# Designing a minibinder against a bacterial Nudix hydrolase

The target is a Nudix hydrolase domain-containing protein from a Bacillota bacterium, or possibly one domain of it.

Target sequence: MQYPKHIVYVTGIIENEQGEILMIKSSYRPGWEPPGGIVELGEDAITAVVREVKEETGYDVKITGILSVVQNTGSPGSEAKFGLVFKGEPTGGQAQTSAESLAVAWLPPDQALELIQAEGMKVRVLDALAFAGKVNFKAYISKPSFQVVRELR

Starting binder, 69 residues: MRLVLTRTVPFYDENTTEEEIKEKKKENYEIGMEIVEELEELGYKLVEIHGKFDEKEKRYTITFVLEKP

Structure prediction before any mutation:
């Protein structure tokens, strides 16, 4: 018997001094989203989110906290994932797009939420904005439709 | 409400022709305008476009500035 597998995904909520968050126009999904990606074998999750932010946006960042854990438990047509949502701030670099990011922008949180179309990405940003000193946990399914099935705040 | 979005053309070097640079600038602009059109459907208005070539960094950045009333 093989052990079950989950994808580990990381998301960076990177906030500048003006309170804006770093966003990309996705080449994969409709809408805008915070930068992120899959944790590769041989790297830790903080290394992964710093790498993904650099690759997708051109910015160097430091991670200052973990905000939430988000789990997609999987369903037909949807892979099982654990998402780690990190808080960070820019330390250098400048805007640069990639094959995975069609545009880069700093957006006030309300404006950012308006532009997100993927429900799982919207949840990540909403939970980050609601952070009150305890890491949030949320589990959801995305098929046949988005549904939160467990929450711990 | 102001939105500033940025696209960067891939790295250039001394072997990149003027024609290749021109084509990549055109492509970069066209993709950016597709995004602008999506934002215009949400009530944004395009107010500025500007490009910056950084010869030292070997890249071209195009910036679109939008506003929403």
């Amino acid at each position: 018997m093989q052990y079950p597998k989950h994808i580990v995904y990381v998301t960076g909520i990177i906030e500048n001094e003006q309170g804006e968050i770093l966003m990309i126009k996705s080449s994969y999904r409709p809408g805008w989203e915070p930068p992120g990606g899959i944790v590769e074998l041989g790297e830790d999750a903080i290394t992964a989110v710093v790498r993904e932010v650099k690759e997708e946006t051109g910015y160097d960042v430091k991670i200052t906290g973990i905000l939430s854990v988000v789990q997609n438990t999987g369903s037909p047509g949807s892979e099982a994932k654990f998402g780690l949502v990190f808080k960070g701030e820019p330390t250098g670099g400048q805007a640069q797009t990639s094959a995975e990011s069609l545009a880069v922008a700093w957006l006030p949180p309300d404006q950012a939420l308006e532009l997100i179309q993927a429900e799982g990405m919207k949840v990540r940003v909403l939970d980050a904005l609601a952070f009150a000193g305890k890491v949030n946990f949320k589990a959801y399914i995305s098929k046949p439709s988005f549904q939160v099935v467990r929450e711990l705040r | 409400m102001r939105l500033v979005l940025t696209r960067t053309v891939p790295f250039y070097d001394e072997n990149t022709t003027e024609e290749e640079i021109k084509e990549k600038k055109k492509e970069n602009y066209e993709i950016g305008m597709e995004i602008v059109e999506e934002l215009e459907e949400l009530g944004y208005k395009l107010v500025e476009i500007h490009g910056k070539f950084d010869e030292k960094e070997k890249r071209y950045t195009i910036t679109f500035v939008l506003e929403k009333p």

The site centres on target strand L102 to L107. Around it lie the target's K25 and W32, a loop spanning Q94 to T97, and helical residues Q111, E114 and L115. The binder's first strand hydrogen-bonds to the target strand, with its first helix alongside.

All structures and outcomes here are computed predictions, assessed at the interface, rather than measurements. Each step makes substitutions in the parent, the best binder so far.

Step 1. Problem: What does I35S+K68E do to the starting design? Solution: Predicted affinity falls sharply. In the parent, helix residue I35 rests against target K25 and L102, while K68, on the third strand, forms a salt bridge with target E114. The variant cannot be placed reliably, perhaps because serine removes nonpolar surface and glutamate brings like charges together.

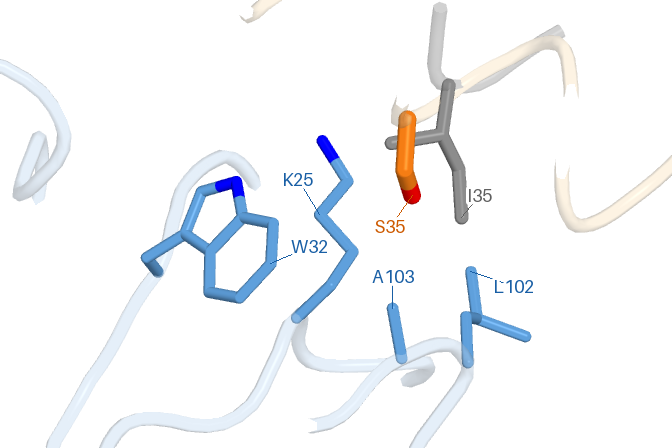
I35S beside target K25, W32, L102 and A103, with the old side chain gray, the new one orange and target residues blue. Only one of the repeated predictions is pictured each time, with dashes for its possible hydrogen bonds; the text counts only contacts that most of the models share.

Step 2. Problem: How does I35Q+L39Q fare? Solution: It ranks far worse, with no dependable binding geometry. Both helix positions become polar, which probably suits neither target L102, beside binder I35, nor target L115, beside binder L39.

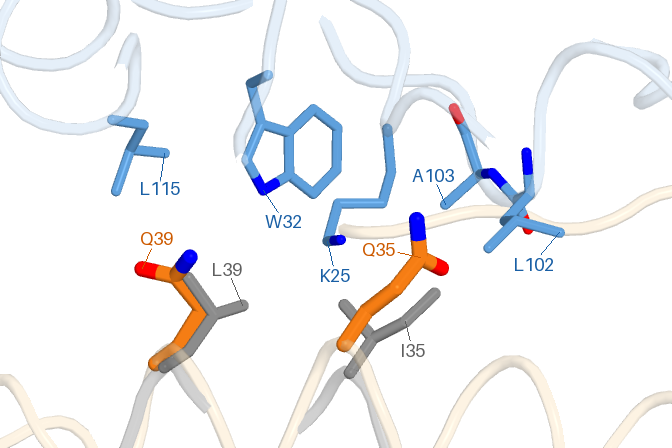
I35Q+L39Q overlaid on the parent's pose, near target K25, W32, L102 and L115.

Step 3. Problem: What follows from L39A+Y44L? Solution: The variant is expected to be a much weaker binder, and its placement is uncertain. Alanine may be too short to reach target L115, and leucine cannot reproduce the hydrogen bond from binder loop residue Y44 to target Q111.

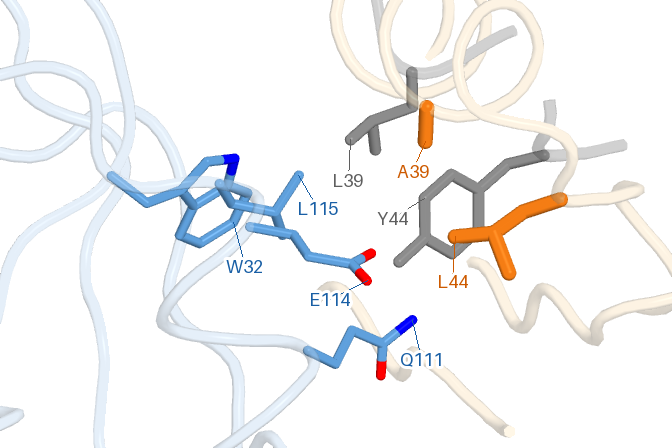
L39A+Y44L with target W32, Q111, E114 and L115.

Step 4. Problem: How does E38Q+L39V compare with the parent? Solution: It ranks worse. On the binder's helix, neutral Q38 gives up the salt bridge to target K25. The shorter V39 leaves target L115 and only grazes target W32. Binder L42 now meets L115, apparently without making up the loss.

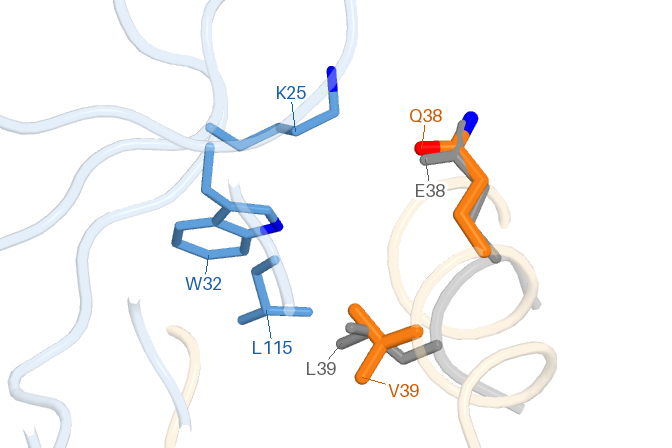
E38Q+L39V with target K25, W32 and L115.

Step 5. Problem: What is the effect of L3K+E38A? Solution: It is predicted to diminish binding greatly, and no trustworthy arrangement emerges. Lysine puts a charge where first-strand L3 lay against nonpolar target L107, while alanine removes the acidic partner of target K25. Either could be responsible.

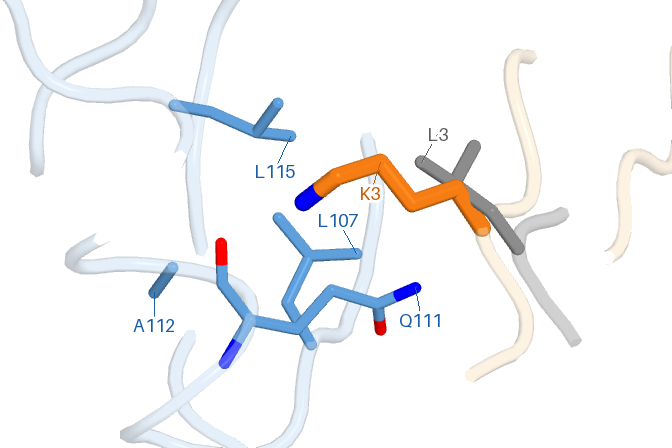
L3K superimposed on the parent's pose, near target L107, Q111 and L115.

Step 6. Problem: What about L3K+Y44W? Solution: It ranks far worse, again without a reliable placement. The repeat casts suspicion on lysine beside target L107, although the bulkier tryptophan may also disturb the loop's contact with target Q111.

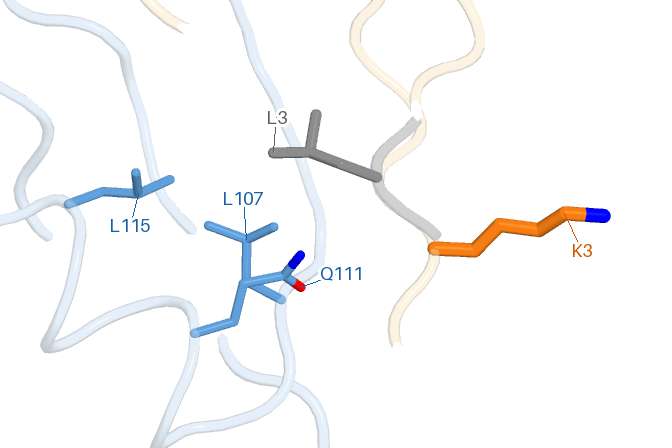
L3K laid over the parent's pose, with target L107, Q111 and L115.

Step 7. Problem: Where does T6F+R7F lead? Solution: Predicted affinity falls. On the first strand, F6 keeps the contact with target A95 and the backbone hydrogen bond to target V104. F7 still touches target A103 but loses arginine's hydrogen bond to the backbone of target L102, a plausible source of the cost.

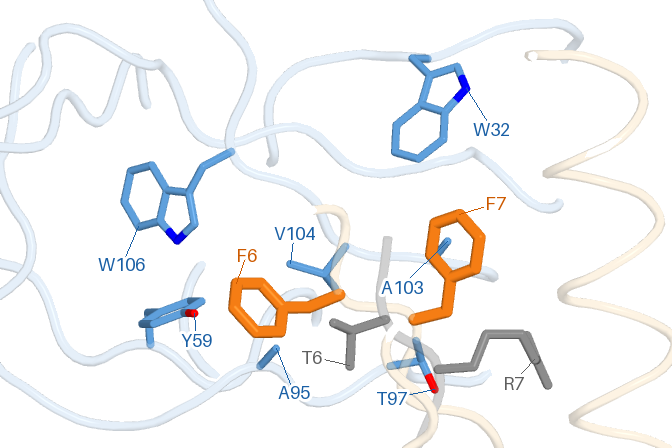
T6F+R7F among target W32, Y59, A95, A103 and V104.

Step 8. Problem: How does T8E+R59T rank? Solution: It ranks about level, so the parent stays. First-strand T8 had hydrogen-bonded to target A95 and T97 and touched Q96, whereas E8 holds no lasting contact. Third-strand R59 had engaged target Q94 and Q96, whereas T59 merely brushes Q96. Binder R7 also loses contact with target A103. The contacts do not explain why these losses are tolerated.

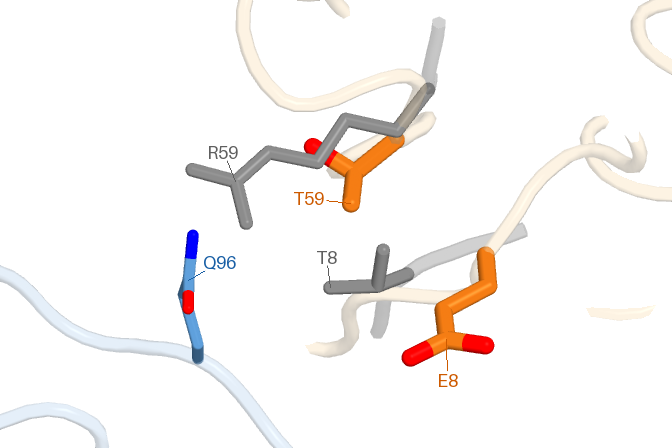
T8E+R59T near target Q96, with the parent laid onto the variant's pose.

Step 9. Problem: What happens with L3D+I35P? Solution: A much weaker binder is expected, with no convincing bound position. Aspartate brings charge toward target L107, and proline, lacking a backbone hydrogen-bond donor, may distort the helix facing target K25 and L102.

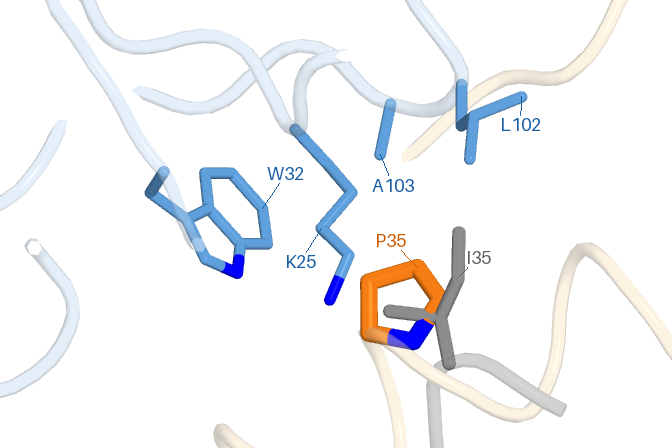
I35P with target K25, W32, L102 and A103.

Step 10. Problem: How does L3R+L5A perform? Solution: Predicted affinity falls steeply, and the complex is poorly defined. In the parent, L3 covers target L107, and L5 covers target W32 and A103. A charge and a small methyl group probably dismantle this nonpolar face of the strand.

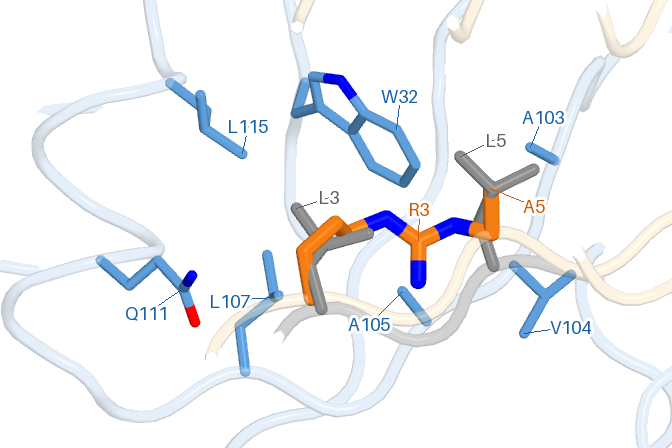
L3R+L5A overlaid on the parent's pose, near target W32, A103 and L107.

Step 11. Problem: What does M1S+T6Q do? Solution: It is predicted to boost binding and becomes the parent. At the start of the strand, S1 only skims target Q111, which methionine had leaned against. Q6 retains threonine's contact with target A95 and backbone hydrogen bond to target V104. These contacts offer no clear reason for the gain.

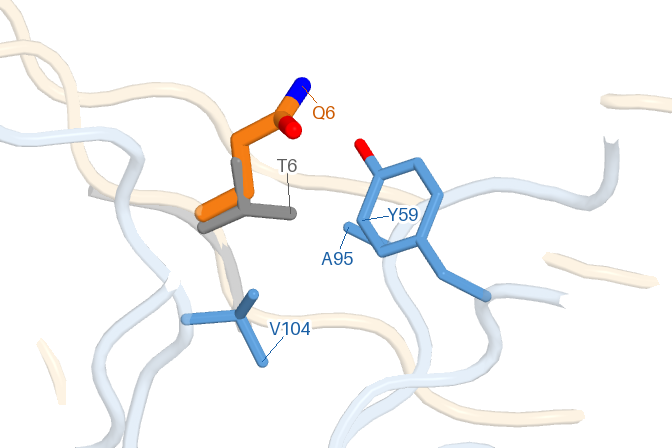
T6Q with target Y59, A95 and V104.

Step 12. Problem: How does I35Y+Y44N compare with this parent? Solution: It ranks worse. Y35 keeps target K25 and L102 and adds W32 and A103, while N44 still hydrogen-bonds to target Q111. Binder E38 gains a hydrogen bond to target W32, and binder L42 reaches target Q111 and E114. However, binder L39, D54 and K68 lose their respective links to target L115, Q94 and E114. The larger ring may shift the binder, trading away more useful contacts.

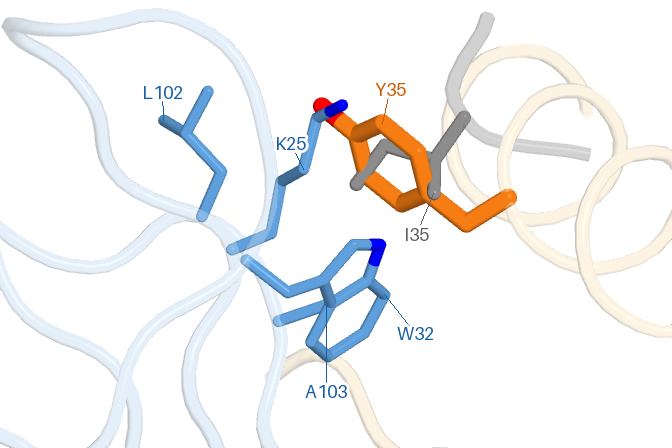
I35Y with target K25, W32, L102 and A103.

Step 13. Problem: What comes of L3I+T8A? Solution: Predicted affinity rises, and both substitutions carry forward. I3 preserves the nonpolar contact with target L107. A8 loses threonine's hydrogen bond to target A95 but still touches Q96 and adds a backbone-to-backbone hydrogen bond with T97. Binder D54 loses its bond to target Q94. Closer backbone pairing may help, although neither substitution is tested alone.

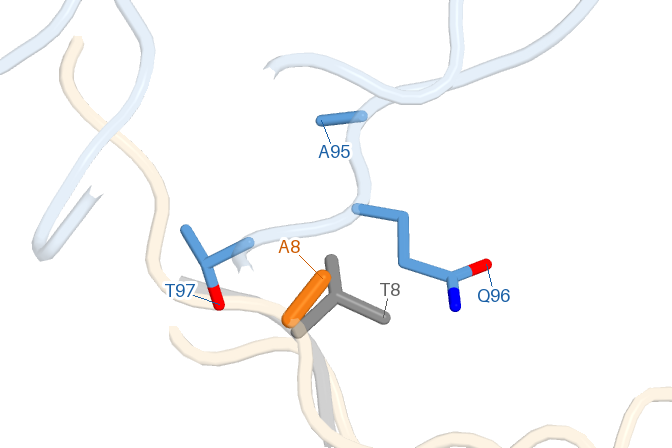
T8A with target A95, Q96 and T97.

Step 14. Problem: How does A8Q+D54A fare? Solution: It ranks far worse and cannot be positioned with confidence. Glutamine might disturb the pairing with target T97, yet similarly sized glutamate was tolerated in step 8, and second-strand D54 made only glancing contact with target Q94. The cause remains unclear.

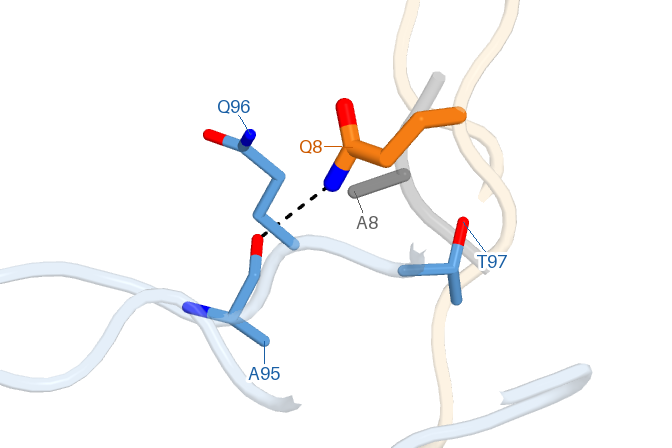
A8Q with target A95, Q96 and T97.

Step 15. Problem: What is the effect of L5M+H50K? Solution: The variant is expected to be a stronger binder and becomes the parent. M5 lies against target W32, as leucine did, while binder A8 loses contact with target Q96. Second-strand position 50 has no persistent target contact before or after. Flexible methionine may fit the aromatic ring better, but an indirect effect of lysine is also possible.

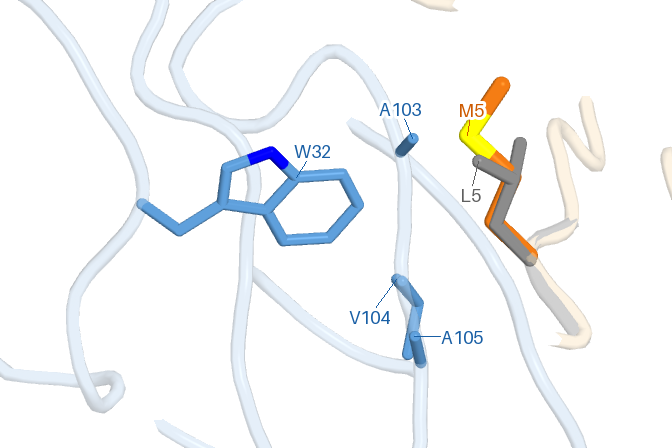
L5M with target W32, A103, V104 and A105.

Step 16. Problem: What follows from P10R+I35K? Solution: It is predicted to diminish binding severely, leaving the bound arrangement uncertain. First-strand P10 hardly met target Q96, whereas I35 nestled among target K25, W32 and L102. Lysine there would put positive charge beside K25 and nonpolar groups, a likely mismatch, though replacing proline could also matter.

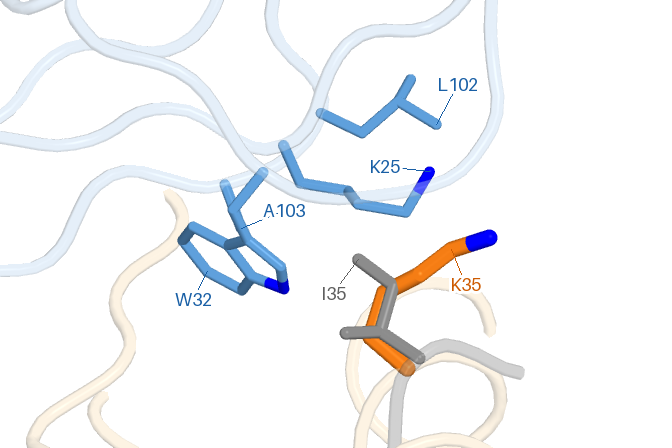
I35K with target K25, W32, L102 and A103.

Step 17. Problem: How does S1D+L39F rank? Solution: It ranks far worse. D1 hydrogen-bonds to target Q111, F39 contacts target W32 as well as L115, and binder L42 also reaches L115. Meanwhile, hydrogen bonds disappear between the backbone of binder R2 and target Q111, and between binder Y44 and target E114. The bulky ring or the new charge may unsettle the fit against the target's helix.

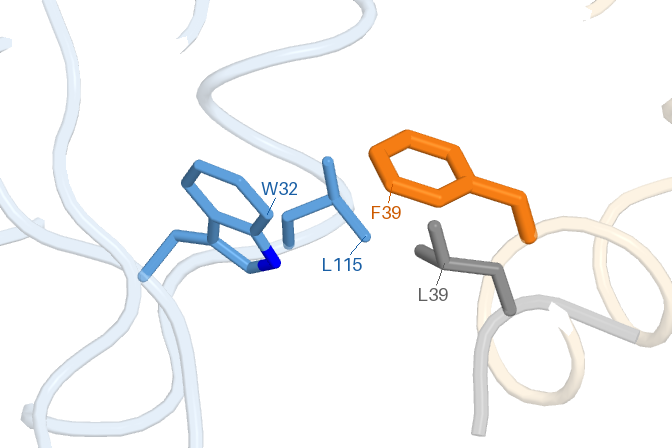
L39F with target W32 and L115.

The best design is the one from step 15, carrying M1S+L3I+L5M+T6Q+T8A+H50K. It ranks far better than the start, and its interface is predicted with confidence.

Final sequence: SRIVMQRAVPFYDENTTEEEIKEKKKENYEIGMEIVEELEELGYKLVEIKGKFDEKEKRYTITFVLEKP

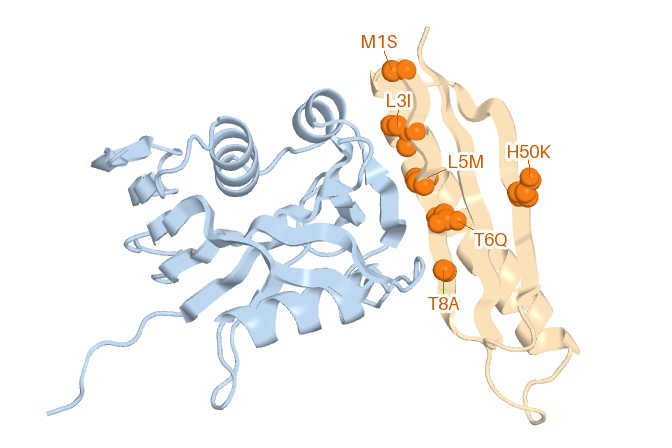
The final complex, with the target pale blue, the binder pale orange and side chains that differ from the start as orange spheres.

The predictions favor a binder whose first strand pairs with the backbone of target V104 and T97 through positions 6 and 8, glutamine and alanine in the best design. They favor nonpolar side chains of moderate size beside that pairing: isoleucine or leucine at 3 against target L107, methionine or leucine at 5 against W32, isoleucine at 35 against K25, W32 and L102, and leucine at 39 against L115.

Around this core, the favored design keeps R7 hydrogen-bonded to the backbone of target L102, Y44 hydrogen-bonded to target Q111 and E114, and E38 and K68 in salt bridges with target K25 and E114, respectively. The predictions argue against losing these links, against charge at 3, against polar residues or proline at 35, and against smaller, polar or aromatic replacements at 39. Extra contacts do not guarantee a better rank, and because every step pairs two substitutions, each single-position preference remains an inference.